# Shaping an antibody interface on Cas2

A proline set within a strand is the landmark of this site on the CRISPR-associated endoribonuclease Cas2 from Vibrio breoganii. In the starting antibody Fv, aromatic rings of the light chain leaned against it. All the structures and binding effects described here came from a structure prediction model, with none measured in a laboratory.

Cas2 sequence: MIGILCYDICDAKRLQKMHRLACGYGVPMQYSVFLIQLSQAQLTQLAKDIENTIDNKEDNVKIYPIKHIPKEYLSDIGVTVTTDGLILT

Starting Fv: VH: QVQLQESGPGLVAPSQSLSITCTVSGFSLGPEIDNWVRQPPGKGLEWLGMIWGGGGTSYNSALKSRLSISKDNSKSQVFLKMNSLHTDDTARYYCARTEGGGMKYWGQGTTVTVSS VL: DIVLTQSPASLSASVGETVTITCRASGNIYDFLAWYQQKQGKSPQLLVYYTDDLADGVPSRFSGSGSGTQYSLKINSLQPDDFGSYYCQHYGPISTFGGGTKLEIK

The predicted pose of the binder on its target:
Amino acid sequence: MIGILCYDICDAKRLQKMHRLACGYGVPMQYSVFLIQLSQAQLTQLAKDIENTIDNKEDNVKIYPIKHIPKEYLSDIGVTVTTDGLILT
Amino acid sequence: QVQLQESGPGLVAPSQSLSITCTVSGFSLGPEIDNWVRQPPGKGLEWLGMIWGGGGTSYNSALKSRLSISKDNSKSQVFLKMNSLHTDDTARYYCARTEGGGMKYWGQGTTVTVSS
Amino acid sequence: DIVLTQSPASLSASVGETVTITCRASGNIYDFLAWYQQKQGKSPQLLVYYTDDLADGVPSRFSGSGSGTQYSLKINSLQPDDFGSYYCQHYGPISTFGGGTKLEIK
Repeated sequence: MIGILCYDICDAKRLQKMHRLACGYGVPMQYSVFLIQLSQAQLTQLAKDIENTIDNKEDNVKIYPIKHIPKEYLSDIGVTVTTDGLILT
Repeated sequence: QVQLQESGPGLVAPSQSLSITCTVSGFSLGPEIDNWVRQPPGKGLEWLGMIWGGGGTSYNSALKSRLSISKDNSKSQVFLKMNSLHTDDTARYYCARTEGGGMKYWGQGTTVTVSS
Repeated sequence: DIVLTQSPASLSASVGETVTITCRASGNIYDFLAWYQQKQGKSPQLLVYYTDDLADGVPSRFSGSGSGTQYSLKINSLQPDDFGSYYCQHYGPISTFGGGTKLEIK
């Protein structure tokens, strides 16, 4: 599955932990935005790791599936994420 | 701790293909993103590409047409292939694993000489 | 692709001095910048990632800073073991290294 991982973390310490976690599952595109390509098992593990890192009352994490990686976004900052995203539960 | 070791051919003729294997051992607590980096004699570091997550790959744009990175998770191995070699591809080739955003673990590198 | 320009290309300094190495990016890299040290004949070693996060085991006299397109590595109170080459690296979907800075004893 190819996707865009986005997050908005309220606490500075949790934000650094979340960024470090995300850097392992994908490649960073801009602040709090990562490109991921994961198997179902890896996606399940990512979801567990996110739950152990964030405060689910203050923080927001979303994963938006995409069909393919356009080559132009690699050089253009600010990839636009569609509204057809996967919501992390 | 993660340990990486490169295994390559040493000497390769021009116009041939290069194949290098990176064997990864030890316990990895983090994600599995593996990079290839080379360093020509007396020169700086050049990133070649990486493989991450579910098999996604990225390549140095100038070299992309000649590069292929793959992996075998069952053997804990990452592979670099480079086609159409030139003498200026002579370098020390490293594999390195990303943890937390930086390349934290490096192999010792393997020297590849491209010569007739 | 992002181009990283390191300054200076070489630097001479004495033990105990404080030095700063800079890395300028050709576009915004969103703090996704790492610093590496390489001693003669050895593999590179990670010093800093995400602009200012020290890698495990790196002495606190190393520090990173910067944002946008301008980044720096500062080494306080140079030790004999600090001499060698330093590289900045942008990491994203495409990664690049700076040209390097050779730090020599004066």

Antibody residues are marked HC (heavy chain) or LC (light chain), and unmarked residues belong to Cas2. Numbering is sequential along each chain. Each variant was built on, and compared with, the working design, meaning the best one so far.

## HC CDR2 and the CDR3 loops

HC G53Q weakened the modelled interaction. HC Gly53 had only grazed Gln37 and Gln42, whereas the glutamine rested against Gln42. The antibody also shifted, and LC Asp53 gained a hydrogen bond to Gln16. These added contacts did not explain the decline.

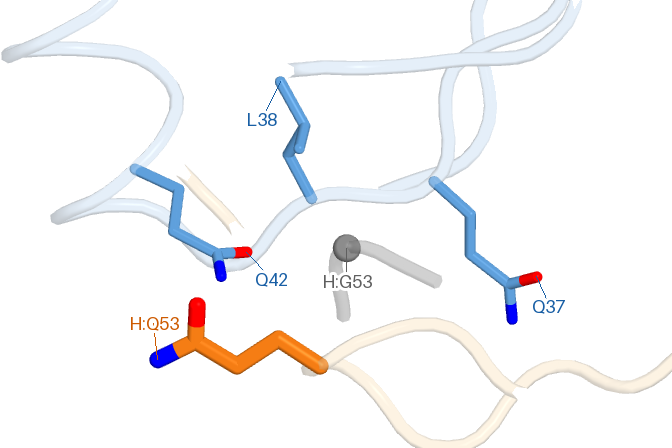
HC G53Q near Gln37 and Gln42, with the old side chain gray, the new one orange and target residues blue. Only one of the repeated predictions is pictured each time, with dashes for its possible hydrogen bonds; the text follows the consensus of the predictions, so the two can differ.

HC G101L + LC D31R + LC I94V had a strongly negative predicted effect. Previously, HC Gly101 had skimmed Cys23, LC Asp31 had hydrogen-bonded to Tyr31, and LC Ile94 had touched Leu74. The variant could not be placed reliably, leaving the harmful mutation unidentified.

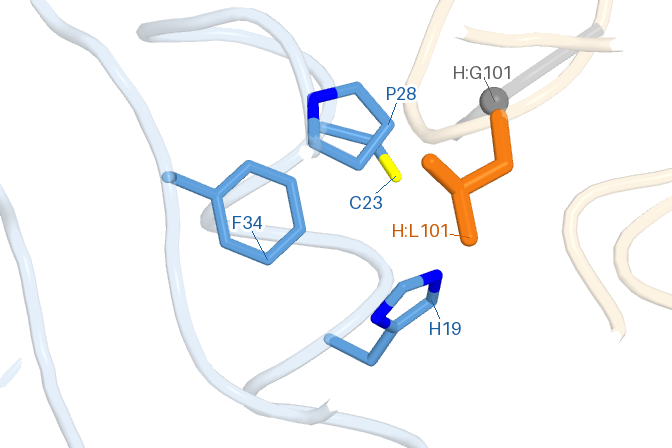
HC G101L overlaid on the earlier pose, near His19, Cys23, Pro28 and Phe34.

LC G92Q was predicted to bind more weakly. LC Gly92 had sat at the edge of Val27 and Pro28, and glutamine may have crowded them, although the variant's placement was too uncertain to tell.

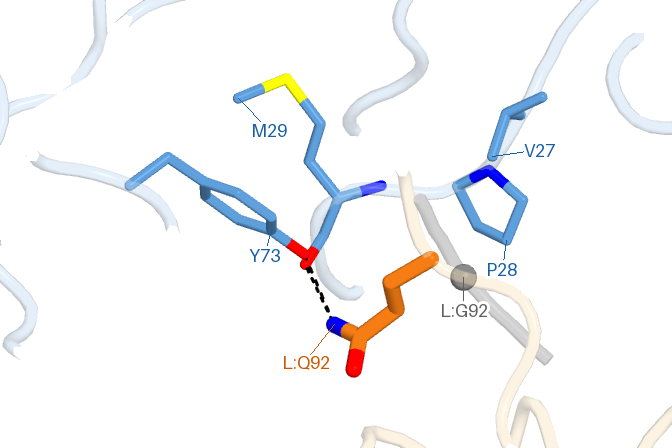
LC G92Q beside Val27, Pro28 and Met29.

HC G56I strengthened the modelled interaction and became the working design. The glycine's backbone hydrogen bond to Gln37 gave way to isoleucine packing against Gln37 and Ile69. Elsewhere, HC Pro31 reached Gly26, and HC Ile33 replaced HC Met50 against Val27. The branched nonpolar side chain probably covered surface that glycine had left exposed.

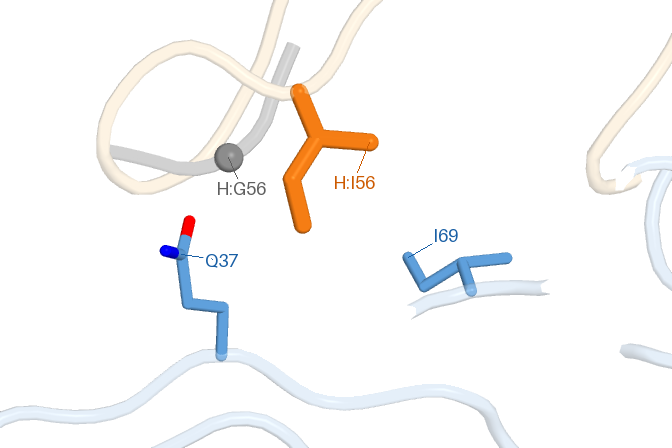
HC G56I with Gln37 and Ile69.

## The aromatic contacts

With HC W52M + LC Y30L + LC F32N, predicted binding became much weaker. HC Met52 kept the tryptophan's contacts with Val27 and Ile36 but exchanged Leu35 for Gln37, while LC Leu30 still met Gln30 and Tyr31. LC Asn32 stayed on Pro28, left Gln30 and hydrogen-bonded to His19. The pose moved, perhaps because the replacements lacked the broad, rigid faces of the rings.

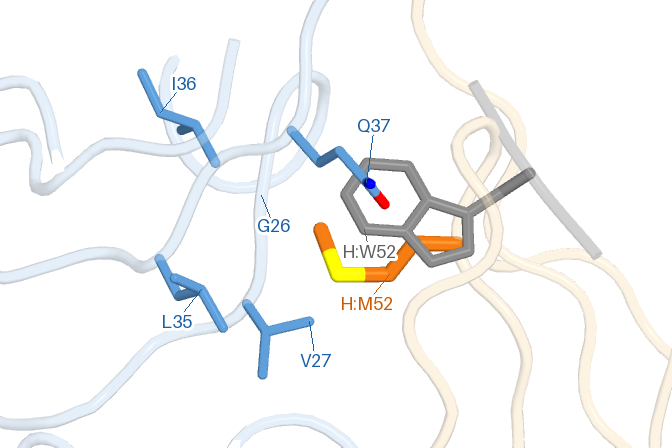
HC W52M among Val27, Leu35, Ile36 and Gln37.

HC G30A + LC Y30L + LC Y50R weakened the modelled interaction sharply. HC Gly30 had only brushed Gly24, but LC Tyr30 had covered Gln30 and Tyr31, and LC Tyr50 had lain against His19. Losing those rings was a plausible cause, though no dependable pose emerged.

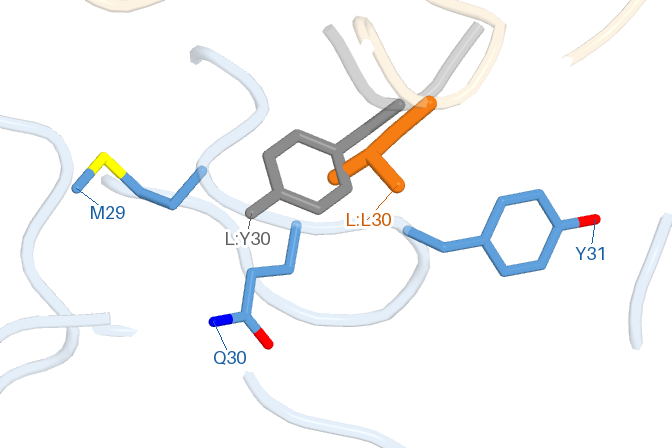
LC Y30L near Gln30 and Tyr31.

HC G54E + LC F32A was predicted to bind far more weakly. The backbone of HC Gly54 had hydrogen-bonded to Gln37, and LC Phe32 had spanned His19, Pro28 and Gln30. Alanine is too small to cover such a surface, but the new arrangement was uncertain and either mutation could have been responsible.

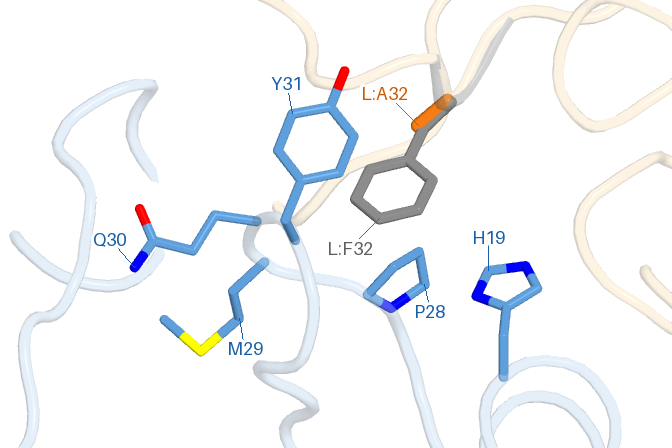
LC F32A overlaid on the earlier pose, with His19, Pro28 and Gln30.

## The glycines of HC CDR1 and CDR2

The predicted effect of HC G30R was negative. Despite its length, arginine merely brushed Gly24, as glycine had. HC Pro31 and HC Ile33 lost Gly26 and Val27, while HC CDR2 gained some packing. The new charge apparently found no useful partner in this pose.

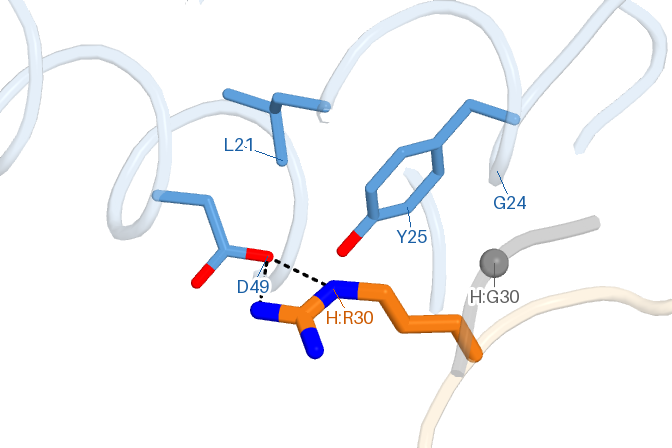
HC G30R near Gly24 and Tyr25, with the old binder overlaid on the new pose.

HC G54R made the modelled interaction much weaker. Where HC Gly54 had offered its backbone to Gln37, arginine yielded no trustworthy placement. Glycine permits tight turns that other residues strain to adopt, and this loop may have depended on that freedom.

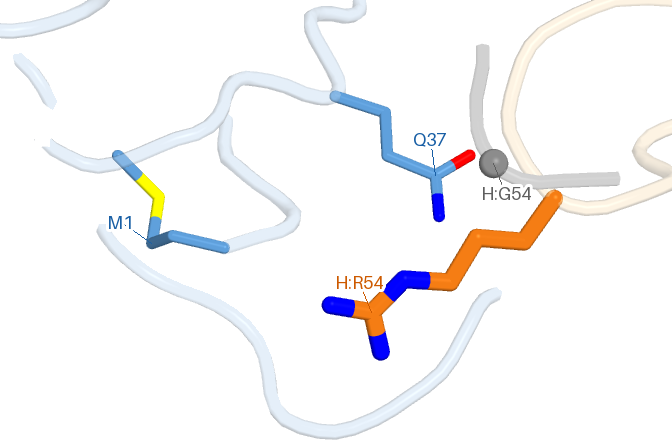
HC G54R beside Met1 and Gln37.

For HC G53S + LC D31E, the predicted effect was strongly negative. HC Ser53 remained as peripheral as the glycine. LC Glu31 preserved the aspartate's hydrogen bond to Tyr31 but lost the packing against it. The antibody shifted and LC Pro93 left Met29, suggesting that even conservative mutations can disturb a fit.

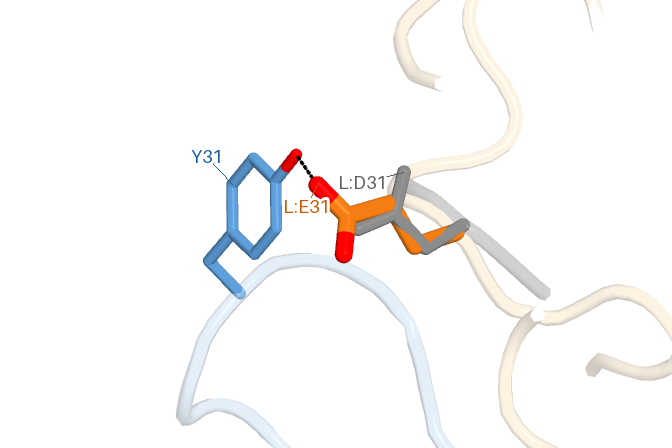
LC D31E with the target's Tyr31.

HC G30L + HC S58W was predicted to bind much more weakly. Both positions had scarcely reached Cas2 before. Now HC Leu30 met Gly24 and Tyr25, while HC Trp58 lay against Leu35, Ile69 and Leu74 and hydrogen-bonded to the Tyr73 backbone. However, the bond from HC Gly54 to Gln37 disappeared, along with some HC CDR1 packing, and these losses may have outweighed the gains.

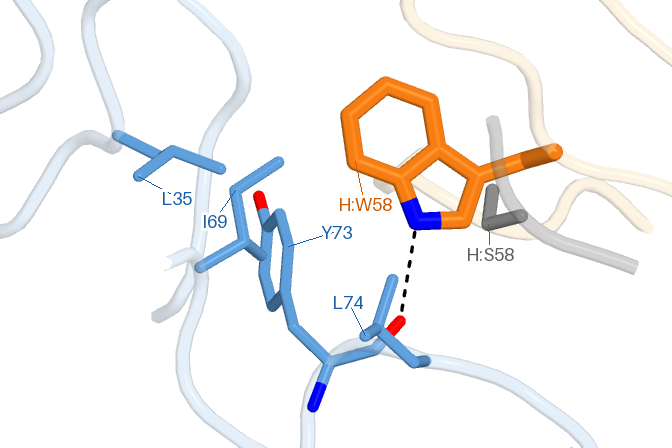
HC S58W among Leu35, Ile69, Tyr73 and Leu74.

HC G54T greatly weakened the modelled interaction. Threonine touched Gln37 and hydrogen-bonded to it, in place of the glycine's backbone bond. Acidic, basic and small polar replacements had now all accompanied large declines, suggesting that the position needed glycine's compactness or backbone geometry.

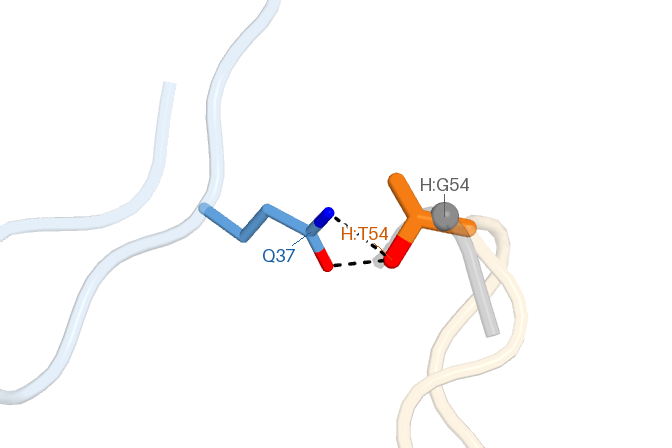
HC G54T next to Gln37.

## The light chain around Pro28 and Met29

LC Y30H + LC P93V had a negative predicted effect. LC His30 retained the tyrosine's partners, Gln30 and Tyr31, while LC Val93 traded the proline's contacts with Met29 and Leu74 for Leu35. Either the smaller ring or the altered CDR3 packing could have been responsible.

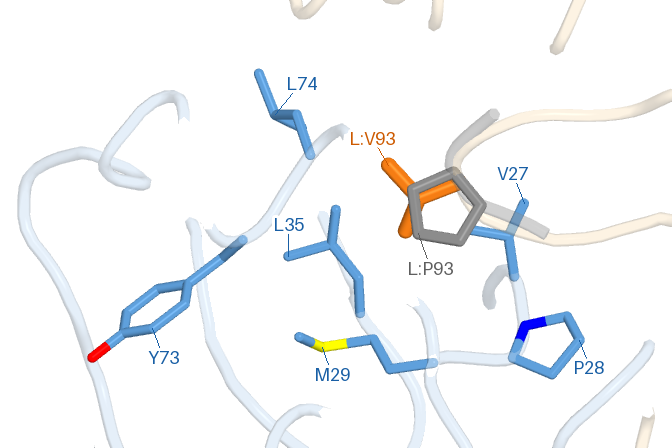
LC P93V with Met29, Leu35 and Leu74.

HC G30R + HC G100N + LC P93V was predicted to bind more tightly, and all three mutations entered the working design. In a shifted pose, HC Arg30 lay along Tyr25 and hydrogen-bonded to it, where glycine had only grazed Gly24. LC Val93 kept Met29, exchanged Leu74 for Leu88 and formed a backbone-to-backbone hydrogen bond with Pro28. HC Asn100 stayed marginal near Cys23, while the HC Leu29 backbone bonded to Gln42.

Unlike proline, valine has a backbone NH to donate, which may have helped. Yet HC G30R and LC P93V had each appeared in a variant with weaker predicted binding, so the gain seemed to depend on the combination.

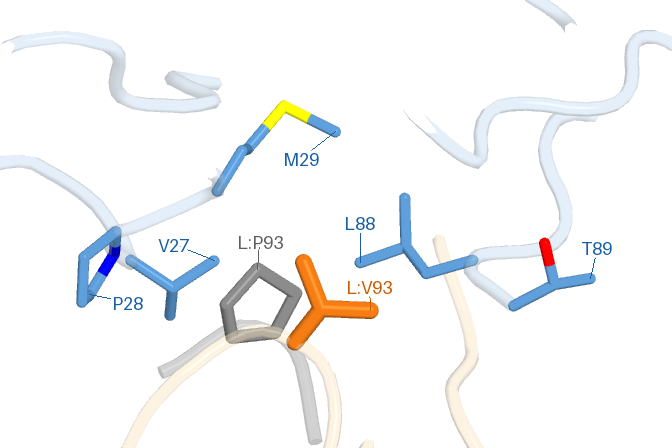
LC P93V near Pro28, Met29 and Leu88, with the old binder overlaid on the new pose.

The modelled interaction became far weaker with LC D31E + LC F32M + LC Y50L. LC Asp31 had grazed Gln16, and its replacement found no stable partner. LC Met32 kept Pro28 but swapped Cys23 and Phe34 for His19 and Gln30. LC Leu50 held only His19, losing the tyrosine's contact with Arg20 and its hydrogen bond to Gln16, which a leucine side chain cannot make. Removing the rings may have driven the accompanying shift in pose.

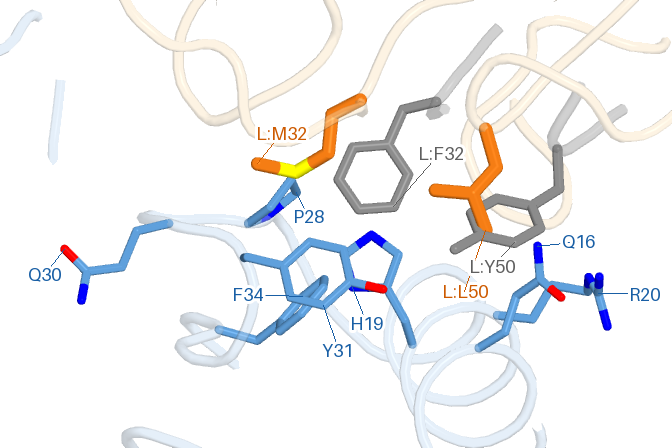
LC F32M + LC Y50L with Gln16, His19, Arg20, Pro28 and Phe34.

## The heavy chain around Tyr25 and Val27

HC I33F + HC W52F had a positive predicted effect and was carried into the working design. HC Ile33 had hardly reached Val27, whereas HC Phe33 stretched across Tyr25, Gly26 and Val27. HC Phe52 gave up Gly26 but kept Val27, Leu35, Ile36 and Gln37. As the pose adjusted, the backbones of HC Gly55 and HC Ile56 bonded to Gln37, and HC Arg30 lost its packing against Tyr25. The smaller ring at HC position 52 may have made room for the new one, but neither mutation was tested alone.

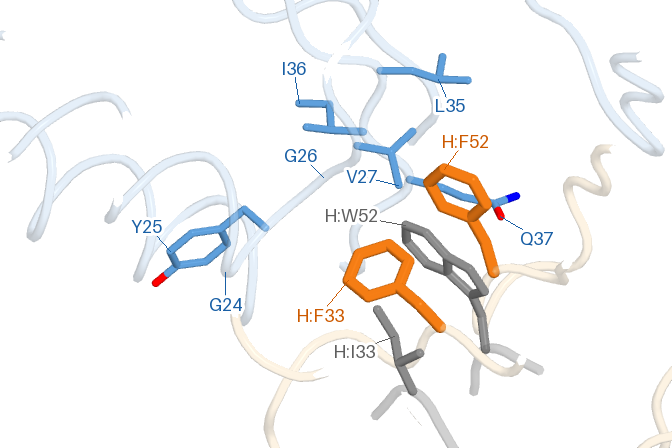
HC I33F + HC W52F with Tyr25, Gly26, Val27, Leu35 and Gln37.

HC L29N + HC P31L + LC G92H was predicted to bind more weakly. HC Asn29 lost the leucine's backbone bond to Gln42, and HC Leu31 also left Gln42 while keeping Tyr25 and Leu38. LC His92, replacing a peripheral glycine, touched Met29 and bonded to its backbone. That gain apparently did not offset the heavy-chain losses.

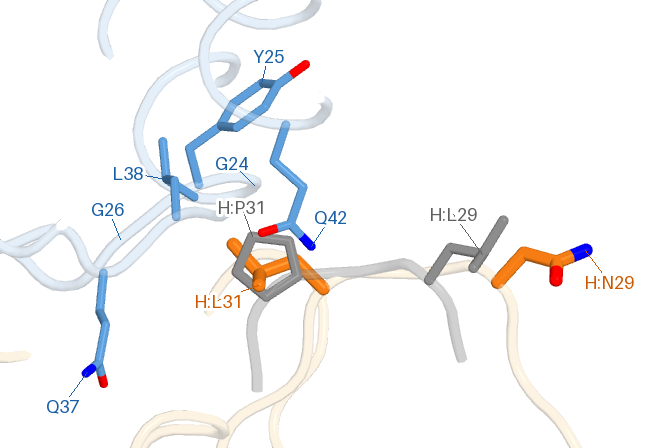
HC L29N + HC P31L near Tyr25, Leu38 and Gln42.

HC P31N + HC T57I left the modelled interaction much weaker. HC Asn31 hydrogen-bonded to the Tyr25 backbone but surrendered the proline's packing against Tyr25, Leu38 and Gln42. HC Thr57 had bonded to the Thr80 backbone through both main chain and side chain. In a shifted pose, HC Ile57 instead paired with the backbones of Leu86 and Leu88. Losing the proline ring, the threonine hydroxyl or both probably mattered.

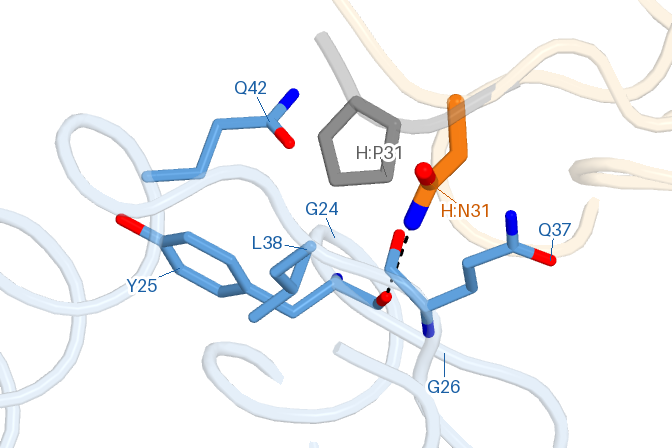
HC P31N beside Tyr25, Leu38 and Gln42.

## The whole interface

The best design carried HC G30R + HC I33F + HC W52F + HC G56I + HC G100N + LC P93V. It was predicted to bind far more tightly than the starting Fv, with a confidently modelled interface.

Final Fv: VH: QVQLQESGPGLVAPSQSLSITCTVSGFSLRPEFDNWVRQPPGKGLEWLGMIFGGGITSYNSALKSRLSISKDNSKSQVFLKMNSLHTDDTARYYCARTENGGMKYWGQGTTVTVSS VL: DIVLTQSPASLSASVGETVTITCRASGNIYDFLAWYQQKQGKSPQLLVYYTDDLADGVPSRFSGSGSGTQYSLKINSLQPDDFGSYYCQHYGVISTFGGGTKLEIK

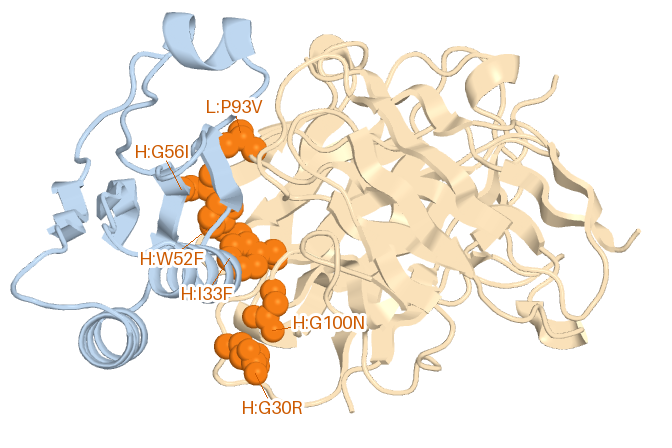
The final complex, with Cas2 pale blue, the antibody pale orange and side chains that differ from the start as orange spheres.

On the heavy chain, the predictions favored nonpolar cover over the target's strands: HC Phe33, HC Met50 and HC Phe52 around Val27, HC Pro31 against Tyr25 and Leu38, and HC Ile56 against Ile2, Gln37 and Val81. Of the retained mutations, only HC G56I showed a benefit on its own. Backbone hydrogen bonds completed this side, with HC positions 54 to 56 holding Gln37 and HC Thr57 pairing with Thr80.

On the light chain, they favored aromatic rings, with LC Tyr30 on Tyr31, LC Phe32 on Cys23, Pro28 and Phe34, and LC Tyr50 along Gln16, His19 and Arg20. The acidic LC Asp52 and LC Asp53 formed salt bridges with Arg20, though neither was varied, and LC Val93 paired with the Pro28 backbone.

The predictions disfavored replacing HC Gly54 and also went against variants that enlarged HC Gly53 or LC Gly92. Replacements of HC Pro31, LC Asp31 or those light-chain rings fared poorly too, although these were seen only in combinations. Overall, the modelled site favored added nonpolar packing where it left the glycine-rich HC CDR2 loop able to present its backbone to Gln37.